Researcher: The target is glutathione peroxidase: MNTRFISIPFLLLAMSGTAMAAECPALLQGELPKLRSKENIDLCQRYAGKPMVVVNTASFCGFAPQFKGLEELSQRYKAQGLEVLGVPSNDFKQEAKDGEETAKVCYVNYGVTFTMTEPQAVRGDDATHLFKVLAEQSSAPRWNFYKYVVDRQGNVVANFSSMTKPDDPDLIAAIEKAIASKP

The starting design is a 67-residue minibinder: MSTKNRFMNELEELFYAAKTDDKEELLREFYNKLRKKFQSDLVEDVLEEDFDIMYEDYKEERERKGR

How does it sit?

Modeller: The structures and effects on binding are all computed, not measured. Binder helix 1 lies against the target's Gly62, Phe63, Gln94 and Trp143, with hydrogen bonds from Asn5, Asn9 and Glu12. Helix 3 covers the target's Trp143 and Met163 and forms salt bridges to its Arg142, Asp168 and Asp170.

Researcher: Verdict on M8R?

Modeller: Strongly beneficial, as predicted by the modelled complex, so it becomes the running best. In helix 1, Met8 touches only the target's Trp143, while arginine also reaches its Lys93 and Gln94. A long chain with a polar tip may suit this partly polar patch, even though the binder's Asn9 loses its hydrogen bond to Gln94.

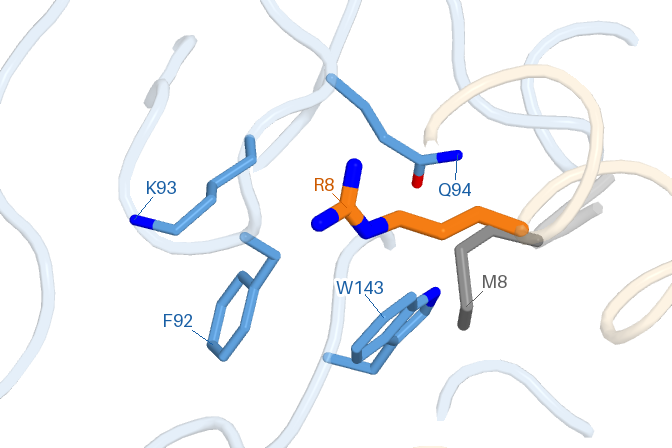
M8R, with the old side chain gray, the new one orange, and target residues Phe92, Lys93, Gln94 and Trp143 blue. The close-ups each come from a single predicted structure, whose polar contacts are dashed; the text goes by what most predictions agree on, which may be fewer bonds.

Researcher: Does M54V make it bind the target better?

Modeller: No, predicted binding is far worse, so Met54 stays. From helix 3, methionine spans the target's Trp143 and Met163, while valine keeps only Trp143. Valine is probably too short, and its branching is less favorable in a helix.

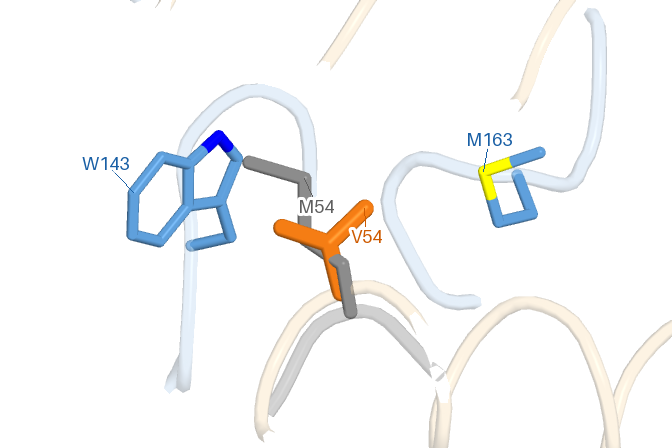
M54V beside the target's Trp143 and Met163.

Researcher: Is binding impaired by N5Y+R8M?

Modeller: Yes, severely in the prediction, and neither is kept. Tyr5 rests against the target's Phe60 and Gln94 without the hydrogen bonds Asn5 makes there, and Met8 misses the target's Lys93. Undoing the arginine could explain the fall, so tyrosine's share is unclear.

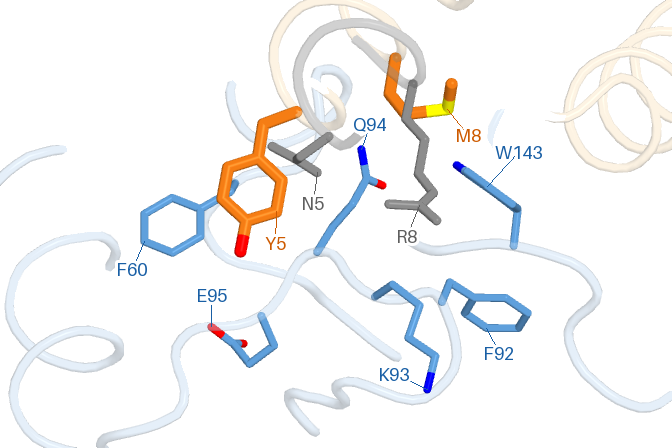
N5Y+R8M with target residues including Phe60, Lys93, Gln94 and Trp143.

Researcher: I'm thinking about R8E. Worth it?

Modeller: Probably not; binding is predicted to fall sharply, so Arg8 stays. Glutamate touches the target's Trp143 but gives up Lys93 and Gln94. An acid might look attractive near a lysine, but arginine's reach seems to matter more.

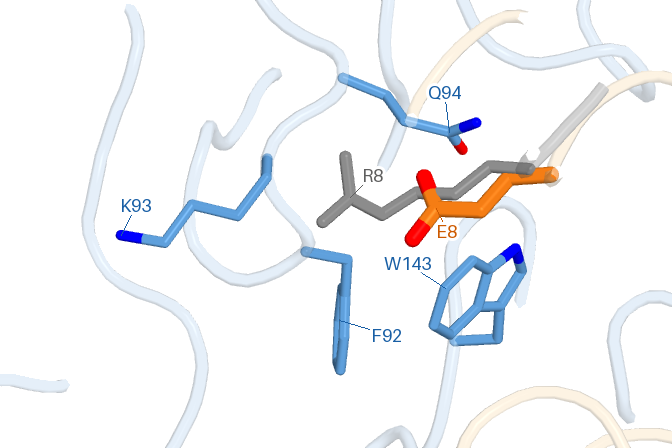
R8E near the target's Phe92, Lys93, Gln94 and Trp143.

Researcher: Which direction does affinity move with Y16F+E61R?

Modeller: Steeply downward in the prediction, leaving the running best unchanged. The binder's Tyr16 lies against the target's Phe63 and Lys165 and hydrogen-bonds to Gln66. Its Glu61 touches the target's Met163 and hydrogen-bonds to Thr164, despite the like charge of Asp168 nearby. The variant cannot be placed reliably, so its contacts are unknown and neither substitution can be singled out.

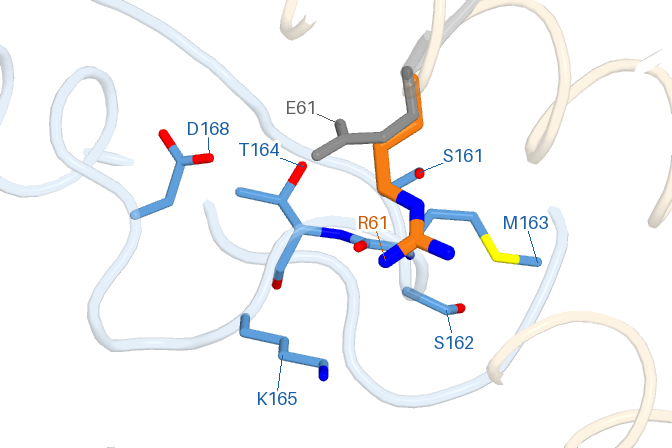
E61R laid onto the earlier design's pose, near target residues including Met163, Thr164, Lys165 and Asp168.

Researcher: If E12I were made, would you call the result a stronger or weaker binder?

Modeller: Much weaker, as modelled, so it is dropped. In helix 1, Glu12 hydrogen-bonds to the target's Gln94, Trp143 and Gly62 backbone. Isoleucine still touches Gly62 and Phe63 but cannot make those bonds, and the binder's Met54 and Tyr58 lose the target's Met163. Either the lost bonds or the altered packing could contribute.

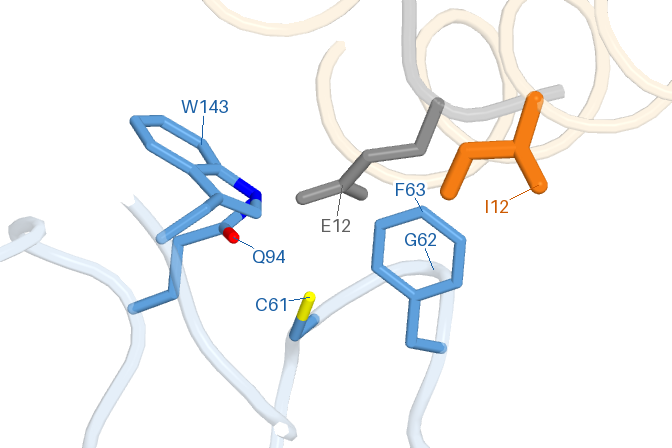
E12I among the target's Cys61, Gly62, Phe63, Gln94 and Trp143.

Researcher: Your verdict on R8S+N9S?

Modeller: Predicted to be highly detrimental, and not carried forward. Ser8 only grazes the target's Gln94 and Trp143. Ser9 loses the bond Asn9 makes to the target's Phe60 backbone and finds no lasting partner. Serine is probably too short to bridge these gaps, though the two effects aren't separated.

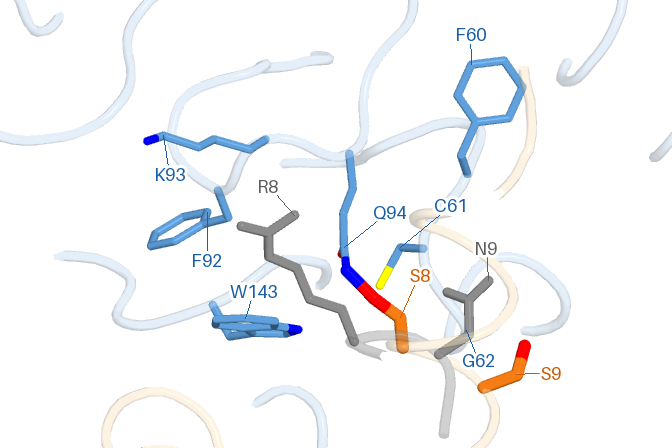
R8S+N9S with target residues including Phe60, Gly62, Lys93, Gln94 and Trp143.

Researcher: Quick question: does Y31R improve binding?

Modeller: Yes, predicted binding goes up, making this the running best. Position 31 is in binder helix 2, where neither residue holds a contact with the target, so the interface doesn't explain the gain.

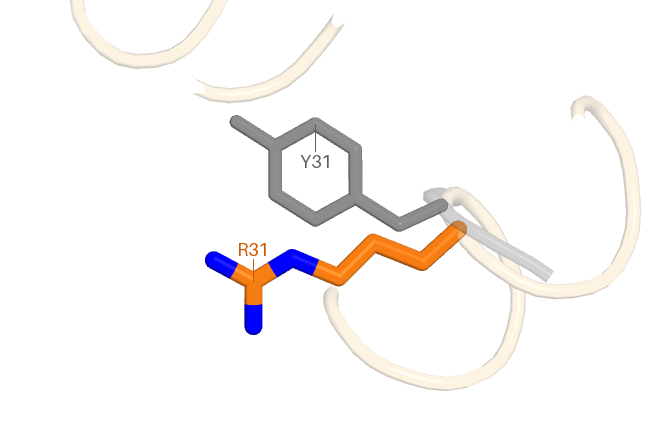
Y31R, with no target residue close enough to be drawn.

Researcher: Does E12V+D57L impair binding?

Modeller: Not at all; predicted binding is enhanced, and both join the running best. Val12 sits on the target's Gly62 and Phe63 without glutamate's hydrogen bonds. In helix 3, Leu57 trades aspartate's salt bridge to the target's Arg142 and hydrogen bond to Tyr146 for nonpolar contact with Trp143 and Tyr146. The binder's Arg8 also leaves Trp143 and bonds to the target's Phe60 backbone.

Leucine against aromatic rings may offset the lost bonds, or valine may fit where the larger isoleucine does not. Neither substitution appears alone, so the credit belongs to the pair.

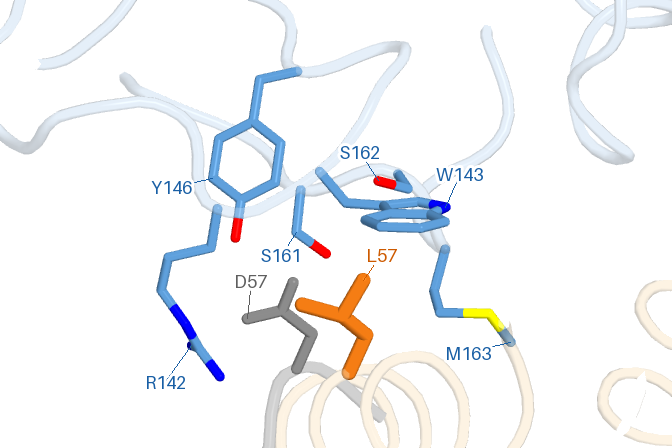
D57L with target residues including Arg142, Trp143, Tyr146 and Met163.

Researcher: Would Y16W+R64Y be worth making?

Modeller: Probably not; a large drop is predicted, and neither is kept. Trp16 spreads onto the target's Pro65 and Pro166 and swaps the Gln66 hydrogen bond for one to the Met163 backbone. In helix 3, Arg64 touches the target's Phe160 and pairs with Asp168 and Asp170, whereas tyrosine merely brushes Asp170. The binder also shifts. Lost charge pairing, tryptophan's bulk or both may be responsible.

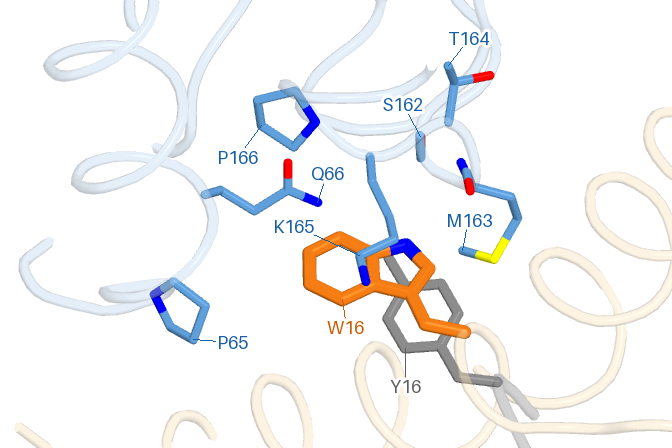
Y16W with target residues including Pro65, Gln66, Met163, Lys165 and Pro166.

Researcher: Which way does affinity go with F7I+N9I?

Modeller: Upward, by prediction, and this becomes the running best. Asn9 by now touches only the target's Pro65, while isoleucine covers Gly62 as well. A nonpolar side chain plausibly suits that surface. Binder position 7 has no consistent target contact either way, but an indirect contribution can't be excluded.

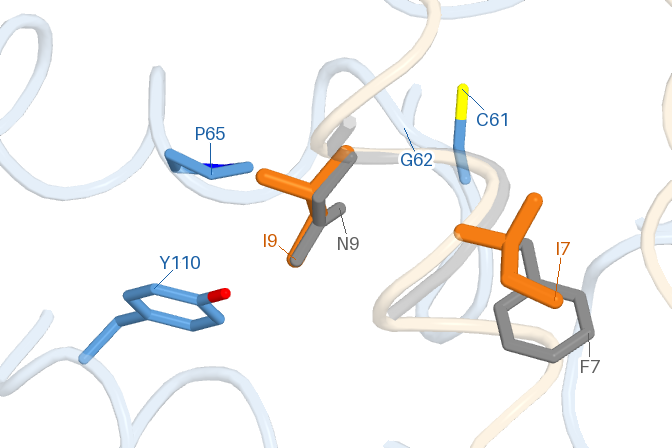
F7I+N9I with the target's Cys61, Gly62, Pro65 and Tyr110.

Researcher: With F15I+E60D, would the binder be stronger or weaker?

Modeller: Neither; predicted binding is comparable, so the running best stands. Ile15 keeps phenylalanine's contact with the target's Met163, and Asp60 keeps glutamate's salt bridge to the target's Arg142. Each appears to preserve the chemistry its partner needs.

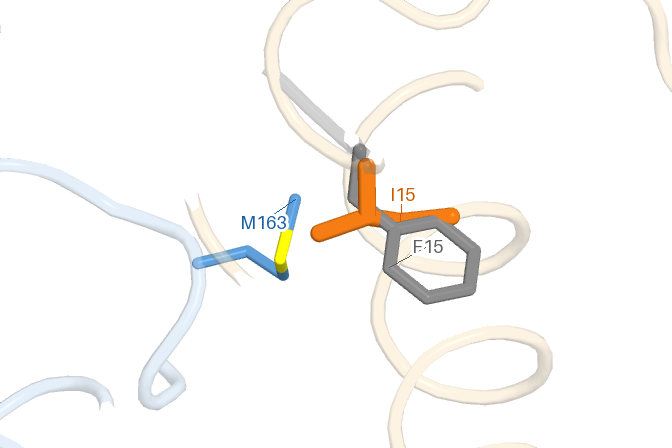
F15I beside the target's Met163.

Researcher: And the verdict on D50N+I53V?

Modeller: Neutral in the prediction, and not adopted. In helix 3, Asn50 retains the hydrogen bond to the target's Gln94 but loses contact with Trp143, which Val53 touches just as isoleucine does. That bond apparently doesn't require a charge.

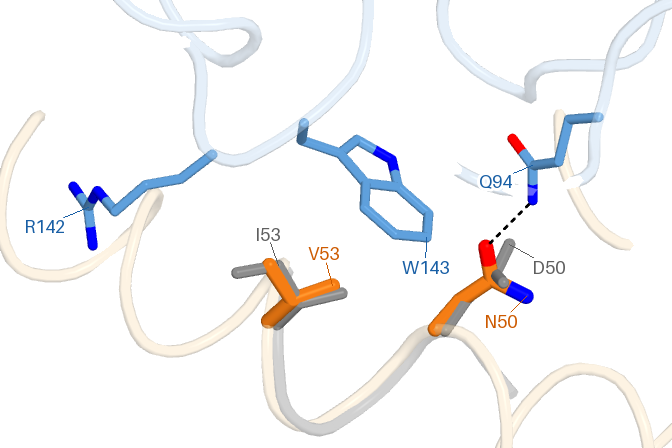
D50N+I53V near the target's Gln94, Arg142 and Trp143.

Researcher: Does D50Y+R64E make it bind better?

Modeller: No, it is predicted to bind worse, so both are left out. Tyr50 maintains the contacts with the target's Gln94 and Trp143, but Glu64 loses the target's Phe160, Asp168 and Asp170. Putting an acid beside those aspartates is the likelier cost, though it isn't isolated, and the binder's Lys65 does pick up a salt bridge to Asp170.

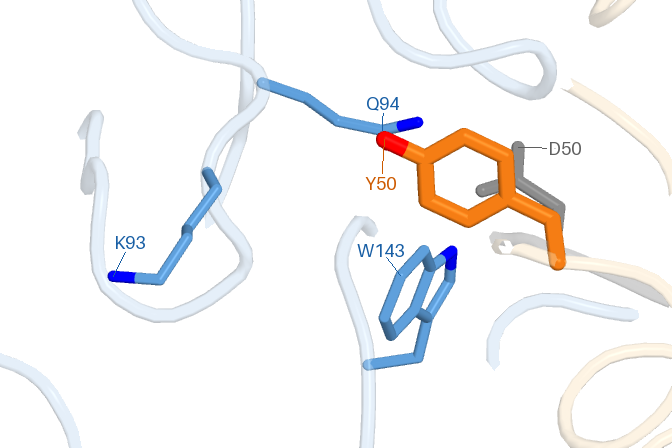
D50Y near the target's Lys93, Gln94 and Trp143.

Researcher: Is binding impaired by N5F+I53V?

Modeller: No, it's predicted to be preserved, and the running best stays. Phe5 extends asparagine's contact with the target's Phe60 to Cys61 and Ala64, while Val53 remains on the target's Trp143. The wider contact brings no evident benefit in this pair.

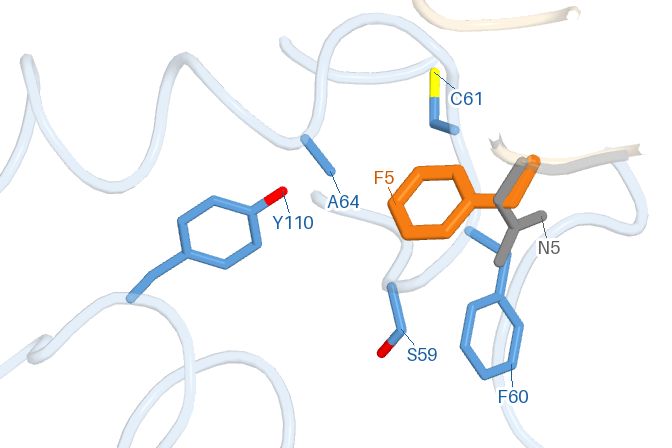
N5F with target residues including Phe60, Cys61 and Ala64.

Researcher: What about F15A? Worth it?

Modeller: Not for binding; little change is expected, and Phe15 stays. Even alanine touches the target's Met163 from this spot in helix 1, suggesting that the ring adds little.

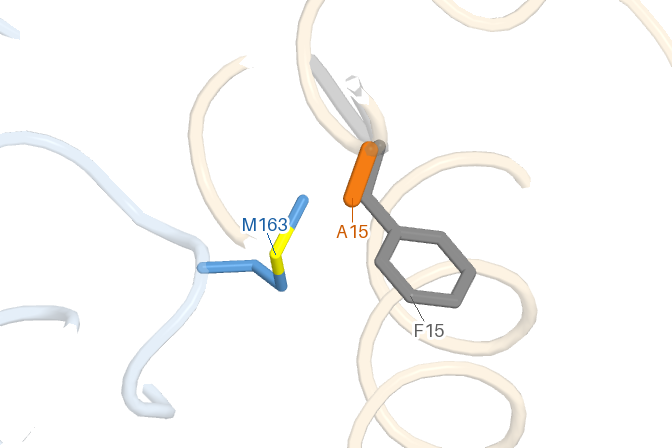
F15A beside the target's Met163.

Researcher: Where does affinity move with I53V alone?

Modeller: Essentially nowhere, as computed, so Ile53 remains. Both side chains rest on the target's Trp143, and isoleucine's extra carbon seems dispensable.

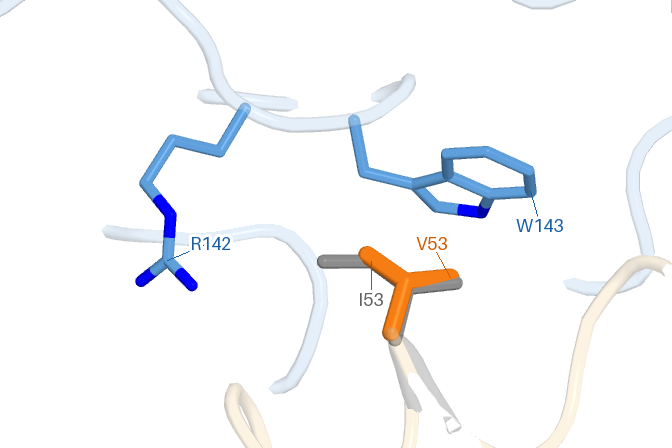
I53V beside the target's Arg142 and Trp143.

Researcher: Which design ranks best overall?

Modeller: The one carrying F7I+M8R+N9I+E12V+Y31R+D57L, which has a confidently modelled interface and is predicted to bind far better than the start.

Its sequence is: MSTKNRIRIELVELFYAAKTDDKEELLREFRNKLRKKFQSDLVEDVLEEDFDIMYELYKEERERKGR

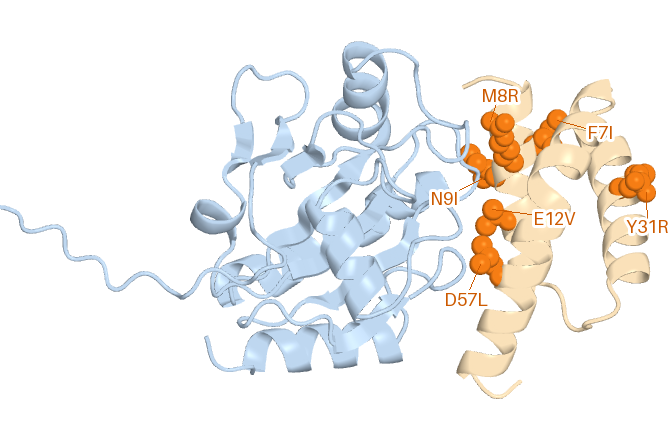
The final complex, with the target pale blue, the binder pale orange, and side chains that differ from the start as orange spheres.

Researcher: What does this target want from a binder?

Modeller: On helix 1, the predictions favor a long arginine at position 8, by the target's Phe60 and Gln94. They also favor nonpolar Ile9 and Val12 over its Gly62, Phe63 and Pro65, though each arrives with another substitution. The binder's Tyr16 supplies a hydrogen bond to the target's Gln66.

On helix 3, they favor the long Met54, which ends up against the target's Phe63, and Leu57, paired with Val12, against its Trp143 and Tyr146. Around that nonpolar center, the binder's acidic Glu56 and Glu60 meet the target's Arg142, while its basic Arg64 and Lys65 meet the patch formed by Asp168 and Asp170. Away from the interface, Arg31 is favored for unclear reasons, and binder positions 15 and 53 tolerate smaller nonpolar residues.

The predictions argue against methionine or glutamate at binder position 8, valine at 54, and isoleucine alone at 12. On the less specific evidence of paired substitutions, they also disfavor serines at 8 and 9, and replacing Tyr16 or Arg64.